# Side-chain changes in a minibinder for a helix-turn-helix protein

The target is a helix-turn-helix domain-containing protein from Actinomycetes.

Target sequence: MTDHEGPCHELVADCRLRAATDLLTHTWDPVVLAALRPGPRRRRELRVAIGGISDKVLTDALRRLLSNGLVDRQARAEAPPRVDYSLTRLGQSLVEGPMAALGRWATEHGDELLEAQENAPRRAPDPAVPPPGTRRVG

Starting binder sequence: SPPPDPFEIFLFILRLKLVLDEVEDEIEENGADNEEIDEVLAEAEEQFRTILEAFARSEGVNPENDASVAWAMRMFRRSLKIIKRDRSQ

Modelled complex:
């Protein structure tokens, strides 16, 4: 019953750093954060701004971002009722800091990065036994 | 007019990696032959174009005339070629 601790082995503090970086690797979470950078938006406005996102995927992304303290949900008493989503201070710091830095770097060096990948040896599927929870499931 | 914020373009490229991993998983799990791989990649390119163009328009950018949008599409297609190279028989 005790599971193997997949990629989160003996260094528990490293698992916390990995959990933080996993927020950036979920497919839609950074996109939702970026769509809130200009200011608060209703769910429908997010759906339009992002494009191509299903209702279920947007709901799941918002749930994760709310539970991680990166996004706030504010209900307004209007007719009809209005719910706005906005970045928290923590969410703003993530967007303005590391995400912006990565964007600048990728814009400046993206061609170089892909050229290296294009010149790399052909990568075949890994024949090794797949480890359980190898990816950020751990 | 100013170009789109490079931050926004990078977020599409980061998402590109996650979408491309999903494409590779679909090809691997289905045991696709080369024609099926081409179909999966063509569908992925169209989906990415749709998302990228909608996102650009939401930022006030005309995707038909923007160098950053063109750059992002080029990077995605280059990534698809790498996947095809690695997965073709």
């Amino acid at each position: 019953m005790t599971d193997h601790e997949g990629p989160c082995h003996e260094l528990v503090a490293d698992c916390r750093l990995r959990a933080a970086t996993d927020l950036l690797t979920h497919t839609w979470d950074p996109v939702v954060l970026a769509a809130l950078r200009p200011g608060p938006r209703r769910r429908r406005e997010l759906r339009v701004a992002i494009g191509g996102i299903s209702d279920k995927v947007l709901t799941d992304a918002l749930r994760r971002l709310l539970s991680n303290g990166l996004v706030d949900r504010q209900a307004r008493a209007e007719a009809p009722p209005r719910v706005d989503y906005s970045l928290t201070r923590l969410g703003q710091s993530l967007v303005e800091g590391p995400m912006a830095a990565l964007g600048r770097w990728a814009t400046e060096h993206g061609d170089e990065l892909l050229e290296a990948q294009e010149n790399a040896p052909r990568r075949a599927p890994d024949p090794a036994v797949p480890p359980p929870g190898t990816r950020r499931v751990g | 007019s100013p170009p789109p914020d490079p931050f926004e373009i990078f977020l599409f490229i980061l998402r590109l990696k996650l979408v491309l991993d999903e494409v590779e998983d679909e090809i691997e799990e289905n045991g696709a032959d080369n024609e099926e791989i081409d179909e999966v990649l063509a569908e992925a390119e169209e989906q990415f174009r749709t998302i990228l163009e909608a996102f650009a328009r939401s930022e006030g950018v005309n995707p038909e005339n923007d160098a950053s949008v063109a750059w992002a599409m080029r990077m995605f297609r280059r990534s698809l070629k790498i996947i095809k190279r690695d997965r073709s028989q």

All structures and outcomes here are computed predictions, and none has been checked by experiment.

## Arginines on binder helix 3

Is the binder change p.Arg85Phe favourable or unfavourable for binding?

Prediction: Unfavourable. Binder Arg85 hydrogen-bonds to the backbone of target Glu118 and Ala120, while its own backbone bonds to target Arg122. With phenylalanine, the binder cannot be placed reliably, perhaps because the ring has no donors to replace the side-chain bonds.

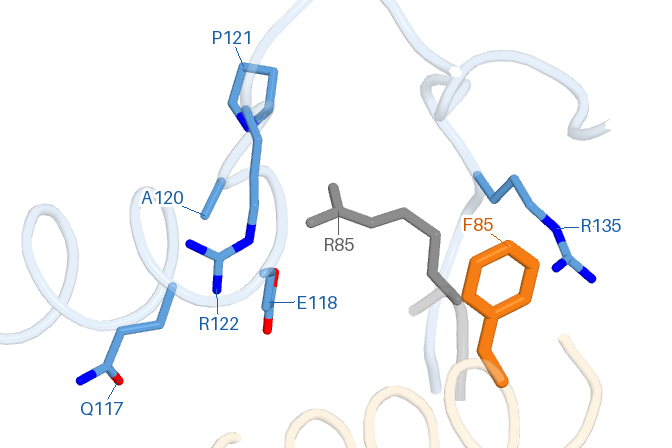
The change p.Arg85Phe, with the old side chain gray, the new one orange and target residues, including Glu118, Ala120 and Arg122, blue. The close-ups each come from a single predicted structure, whose polar contacts are dashed; some don't hold up in repeat predictions, and the text doesn't count them.

Would p.Arg78Ser be likely to compromise the binder's hold on the target?

Prediction: Yes, the hold probably loosens. Binder Arg78 forms salt bridges with target Asp111 and Glu118 and lies against target Leu114. Serine is short and uncharged, which may explain why no dependable bound arrangement emerges.

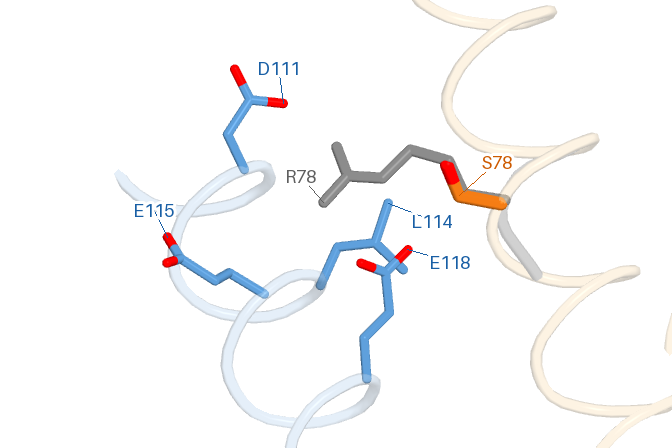
The change p.Arg78Ser with target Asp111, Leu114 and Glu118.

## The middle of binder helix 1

Does p.Leu14Val outperform the best design so far, still the starting sequence?

Prediction: Yes, it is expected to bind better. Binder Leu14 rests on target Pro30, whereas Val14 meets target Thr27 and Val31. Elsewhere, binder Pro4, Arg15 and Trp71 gain contacts with target Thr107, Gly51 and Ala106 respectively, while binder Ser58 and Met75 lose some packing. The smaller side chain may let the binder settle differently. Val14 is carried forward.

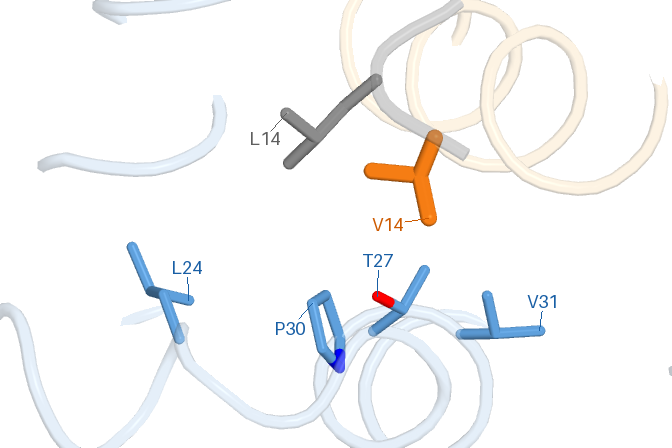
The change p.Leu14Val with target Thr27, Pro30 and Val31.

If p.Leu11Phe is added, is the result a stronger or weaker binder?

Prediction: Much stronger. Binder Leu11 touches target Val31 and Ala34. Phenylalanine keeps both contacts and also reaches target Ile50, suggesting that its broad ring covers this hydrophobic patch more fully. Other contacts shift too: binder Phe55 gains target Ala34, for example, while binder Val14 loses target Thr27. Phe11 joins Val14 in the best design so far.

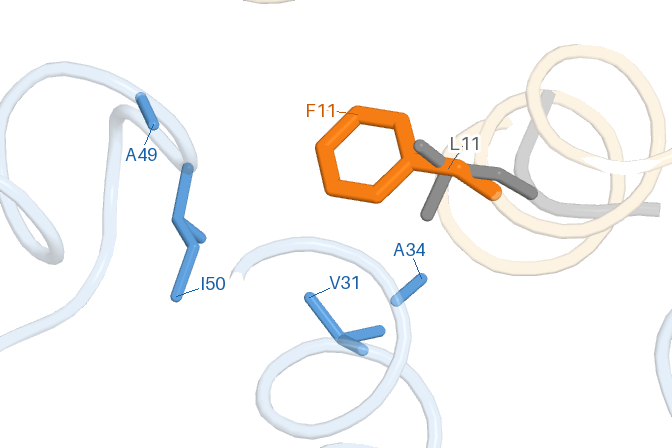
The change p.Leu11Phe with target Val31, Ala34 and Ile50.

## Binder helices 2 and 3 and the tail

Is p.Arg78Met favourable or unfavourable for binding?

Prediction: Strongly unfavourable. Binder Arg78 pairs with target Asp111 and Glu118 and here also hydrogen-bonds to that aspartate's backbone. The methionine design has no trustworthy placement. Methionine could in principle still cover target Leu114, so this result and the serine result both point to a need for arginine's charged, hydrogen-bonding tip.

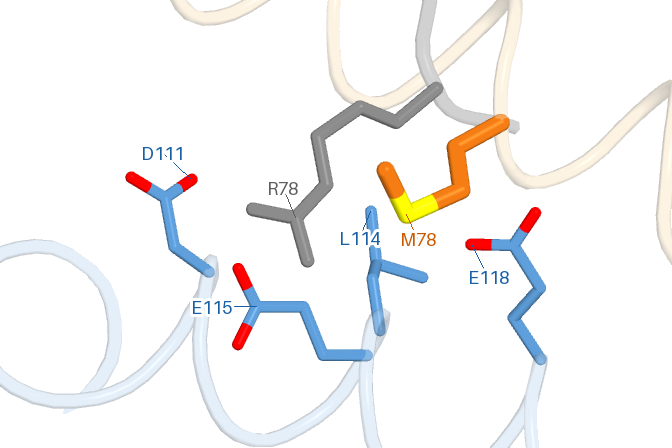
The change p.Arg78Met with target Asp111, Leu114 and Glu118.

Would p.Ala54Lys be likely to loosen the binder's hold?

Prediction: Unlikely; the hold probably stays the same. Either side chain only grazes target Val48 and Ala49, so lysine appears to add little. Binder Phe55 loses contact with target Ala34 at no evident cost. The binder keeps Ala54.

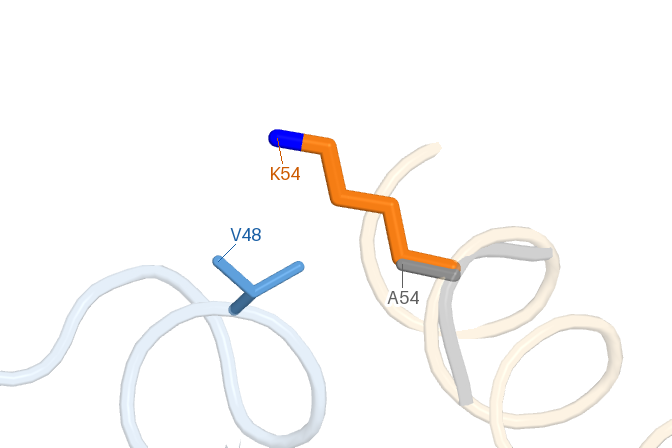
The change p.Ala54Lys with target Val48.

Does p.Ile82Ala outperform the best design so far?

Prediction: No, it underperforms by a wide margin. Binder Ile82 nestles against target Gln117 and Glu118, polar residues whose carbon stems still offer a packing surface. With alanine, the bound arrangement is uncertain. A lone methyl group is probably too small to fill that space.

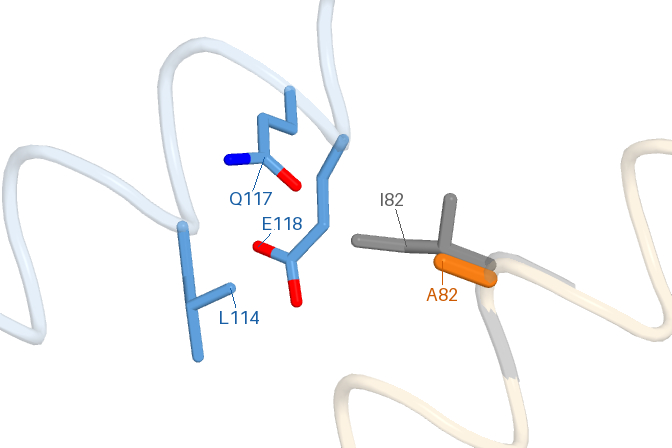
The p.Ile82Ala variant laid onto the earlier design's pose, with target Leu114, Gln117 and Glu118.

Would p.Gln89Asn give a stronger or weaker binder?

Prediction: Neither; binding is comparable to before. The binder's last residue makes no lasting target contact as either amide. A salt bridge appears between binder Asp5 and target Arg37 without apparent benefit, and the change is not kept.

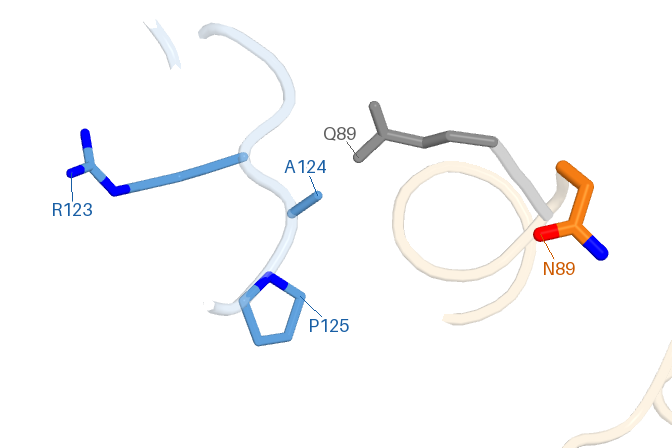
The change p.Gln89Asn with target Arg123, Ala124 and Pro125.

Does p.Asp86Leu favour or disfavour binding?

Prediction: It disfavours binding. Binder Asp86 lies against target Arg123, whereas leucine merely brushes target Arg122. Binder Pro6 also loses contact with target Gly103. An acidic side chain probably suits this arginine-rich target loop better than a hydrophobic one.

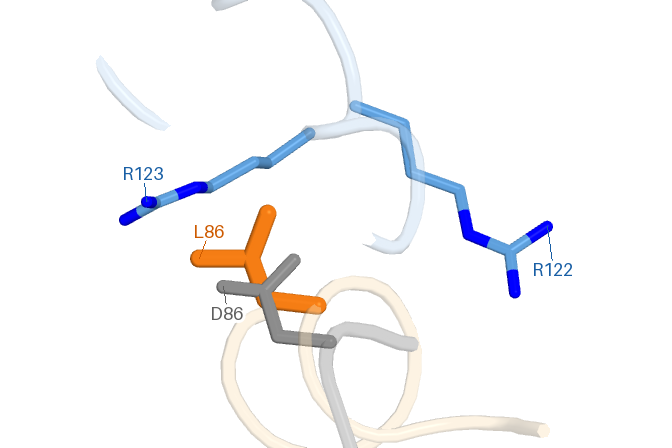
The change p.Asp86Leu with target Arg122 and Arg123.

Is p.Glu59Lys likely to compromise the hold on the target?

Prediction: Yes, severely. Binder Glu59 forms a salt bridge with target Arg37, but lysine finds no steady partner. Binder Phe11 also loses target Ile50, and binder Phe55 loses target Ala34 and Ala35. Repulsion between the lysine and the arginine may disturb this packing.

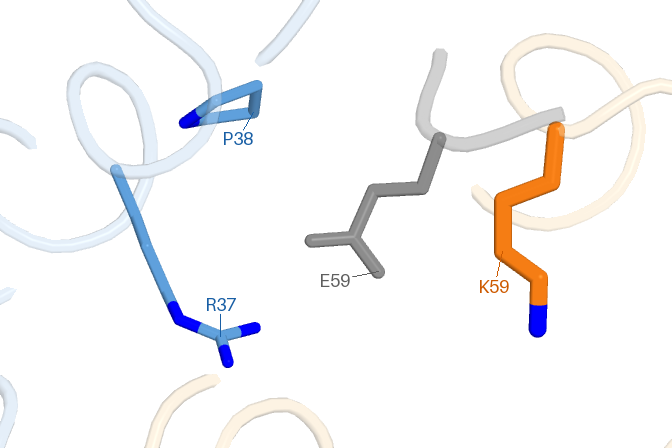
The change p.Glu59Lys with target Arg37 and Pro38.

## The binder's opening loop and helices 1 and 2

Does p.Pro4Ala bind better than the best design so far?

Prediction: No, it is expected to bind far worse. Binder Pro4 sits against target Thr107, while alanine makes no consistent contact. Binder Pro6 loses target Ala100, and binder Phe55 loses target Ala34 and Ala35. Proline's rigid ring may both supply packing and hold the loop in shape.

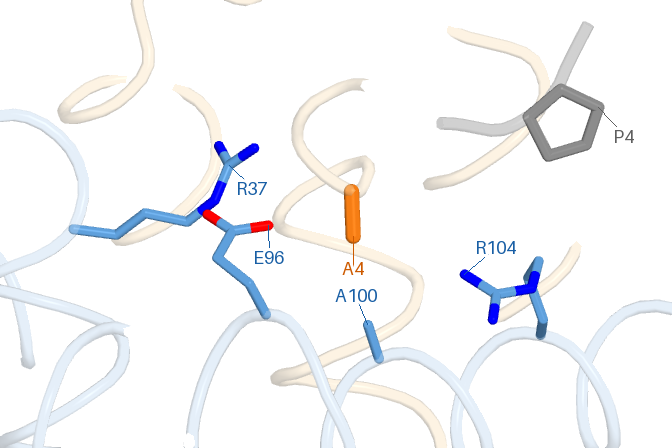
The change p.Pro4Ala, with the old binder laid onto the new pose and target Arg37, Glu96, Ala100 and Arg104 drawn.

With p.Leu18Ala, is the binder stronger or weaker?

Prediction: Weaker. Binder Leu18 leans on target Thr27 and Trp28. Alanine maintains neither contact, presumably because it is too short to reach them.

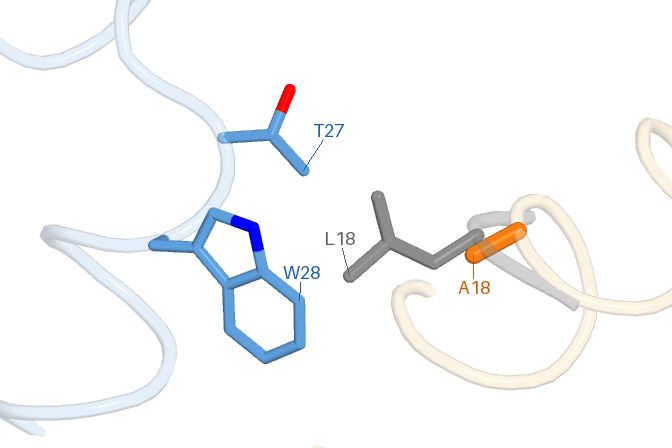
The change p.Leu18Ala with target Thr27 and Trp28.

Is p.Glu43Asp favourable or unfavourable for binding?

Prediction: Strongly unfavourable. Neither residue at binder position 43 has a steady target contact, so the contacts do not explain this result. Aspartate generally suits helices less well than glutamate, making an effect on binder helix 2 one possibility.

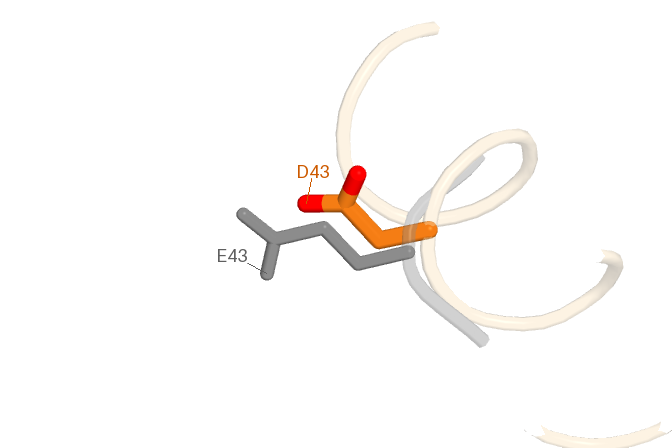
The change p.Glu43Asp, with no target residue near enough to draw.

Would p.Phe7His be likely to compromise the binder's hold?

Prediction: Unlikely; the hold probably tightens. Binder Phe7 touches target Arg37, Val95, Glu96 and Ala100. Histidine gives up target Val95, still packs against target Arg37 and Ala100, and hydrogen-bonds to target Glu96. A polar ring seems to suit this partly charged surface better. His7 is carried forward with Phe11 and Val14.

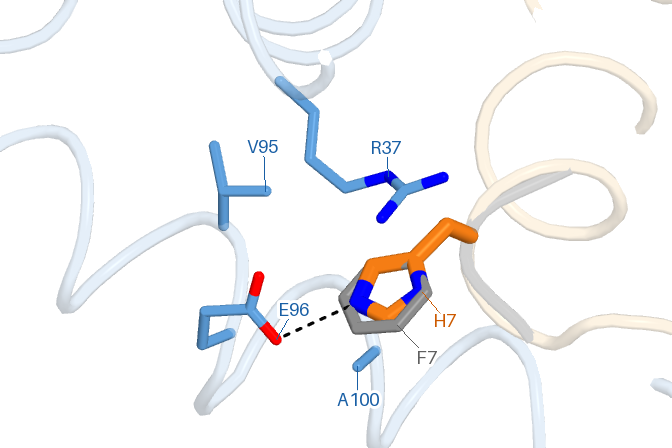
The change p.Phe7His with target Arg37, Val95, Glu96 and Ala100.

Does p.Glu59Leu outperform the best design so far?

Prediction: No, performance is on par. Binder position 59 trades its salt bridge with target Arg37 for packing against target Pro38. Binder His7 gains a hydrogen bond to that arginine, while binder Phe55 loses target Ala34. The salt bridge thus looks replaceable, at least alongside His7, suggesting that lysine's earlier penalty owes much to its positive charge. The binder keeps Glu59.

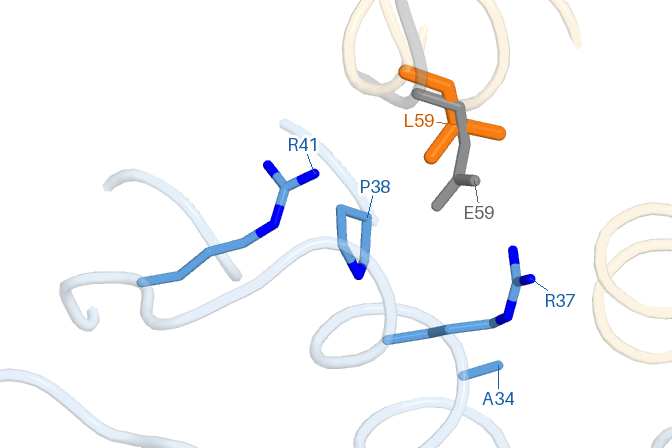
The change p.Glu59Leu with target Ala34, Arg37 and Pro38.

If p.Leu18Gln is made, is the result a stronger or weaker binder?

Prediction: Neither; it is comparable. Like binder Leu18, glutamine lies against target Trp28, and it replaces the packing against target Thr27 with a hydrogen bond. Set beside the alanine result, this suggests that reach matters more here than hydrophobicity. The binder keeps Leu18.

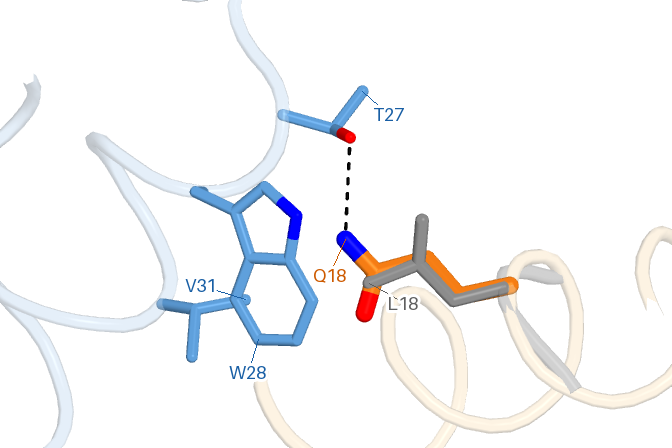
The change p.Leu18Gln with target Thr27, Trp28 and Val31.

## The whole interface

The best design overall is p.Phe7His + p.Leu11Phe + p.Leu14Val, which is predicted to bind far better than the starting design.

Final binder sequence: SPPPDPHEIFFFIVRLKLVLDEVEDEIEENGADNEEIDEVLAEAEEQFRTILEAFARSEGVNPENDASVAWAMRMFRRSLKIIKRDRSQ

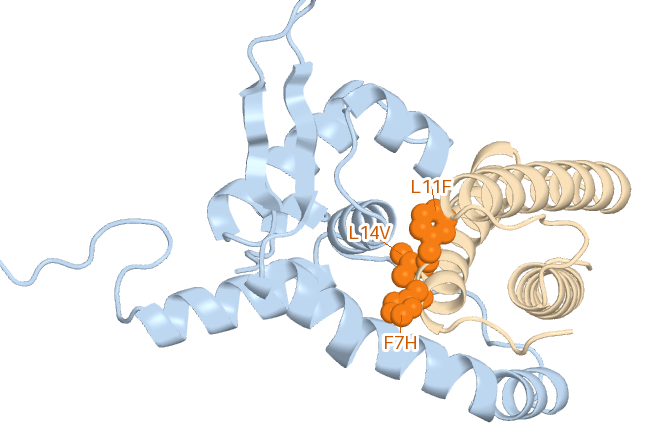
The final complex, with the target pale blue, the binder pale orange and side chains that differ from the start as orange spheres.

On binder helix 1, the predictions favour a hydrogen-bonding ring at position 7 for target Glu96, a large aromatic at 11 for target Val31, Ala34 and Ile50, and a compact hydrophobic residue at 14. Position 18 appears to need enough length to reach target Thr27 and Trp28, which leucine and glutamine both provide.

On binder helix 3, they favour arginine at 78 for target Asp111 and Glu118, isoleucine's bulk at 82, arginine at 85 for the target backbone, and aspartate at 86 beside target Arg123. Elsewhere in the binder, they favour proline at 4, glutamate at 43, and glutamate or leucine at 59, while positions 54 and 89 tolerate the changes tried.

The predictions argue against a positive charge at binder position 59, uncharged replacements at 78 or 85, alanine at 4, 18 or 82, leucine at 86, and aspartate at 43.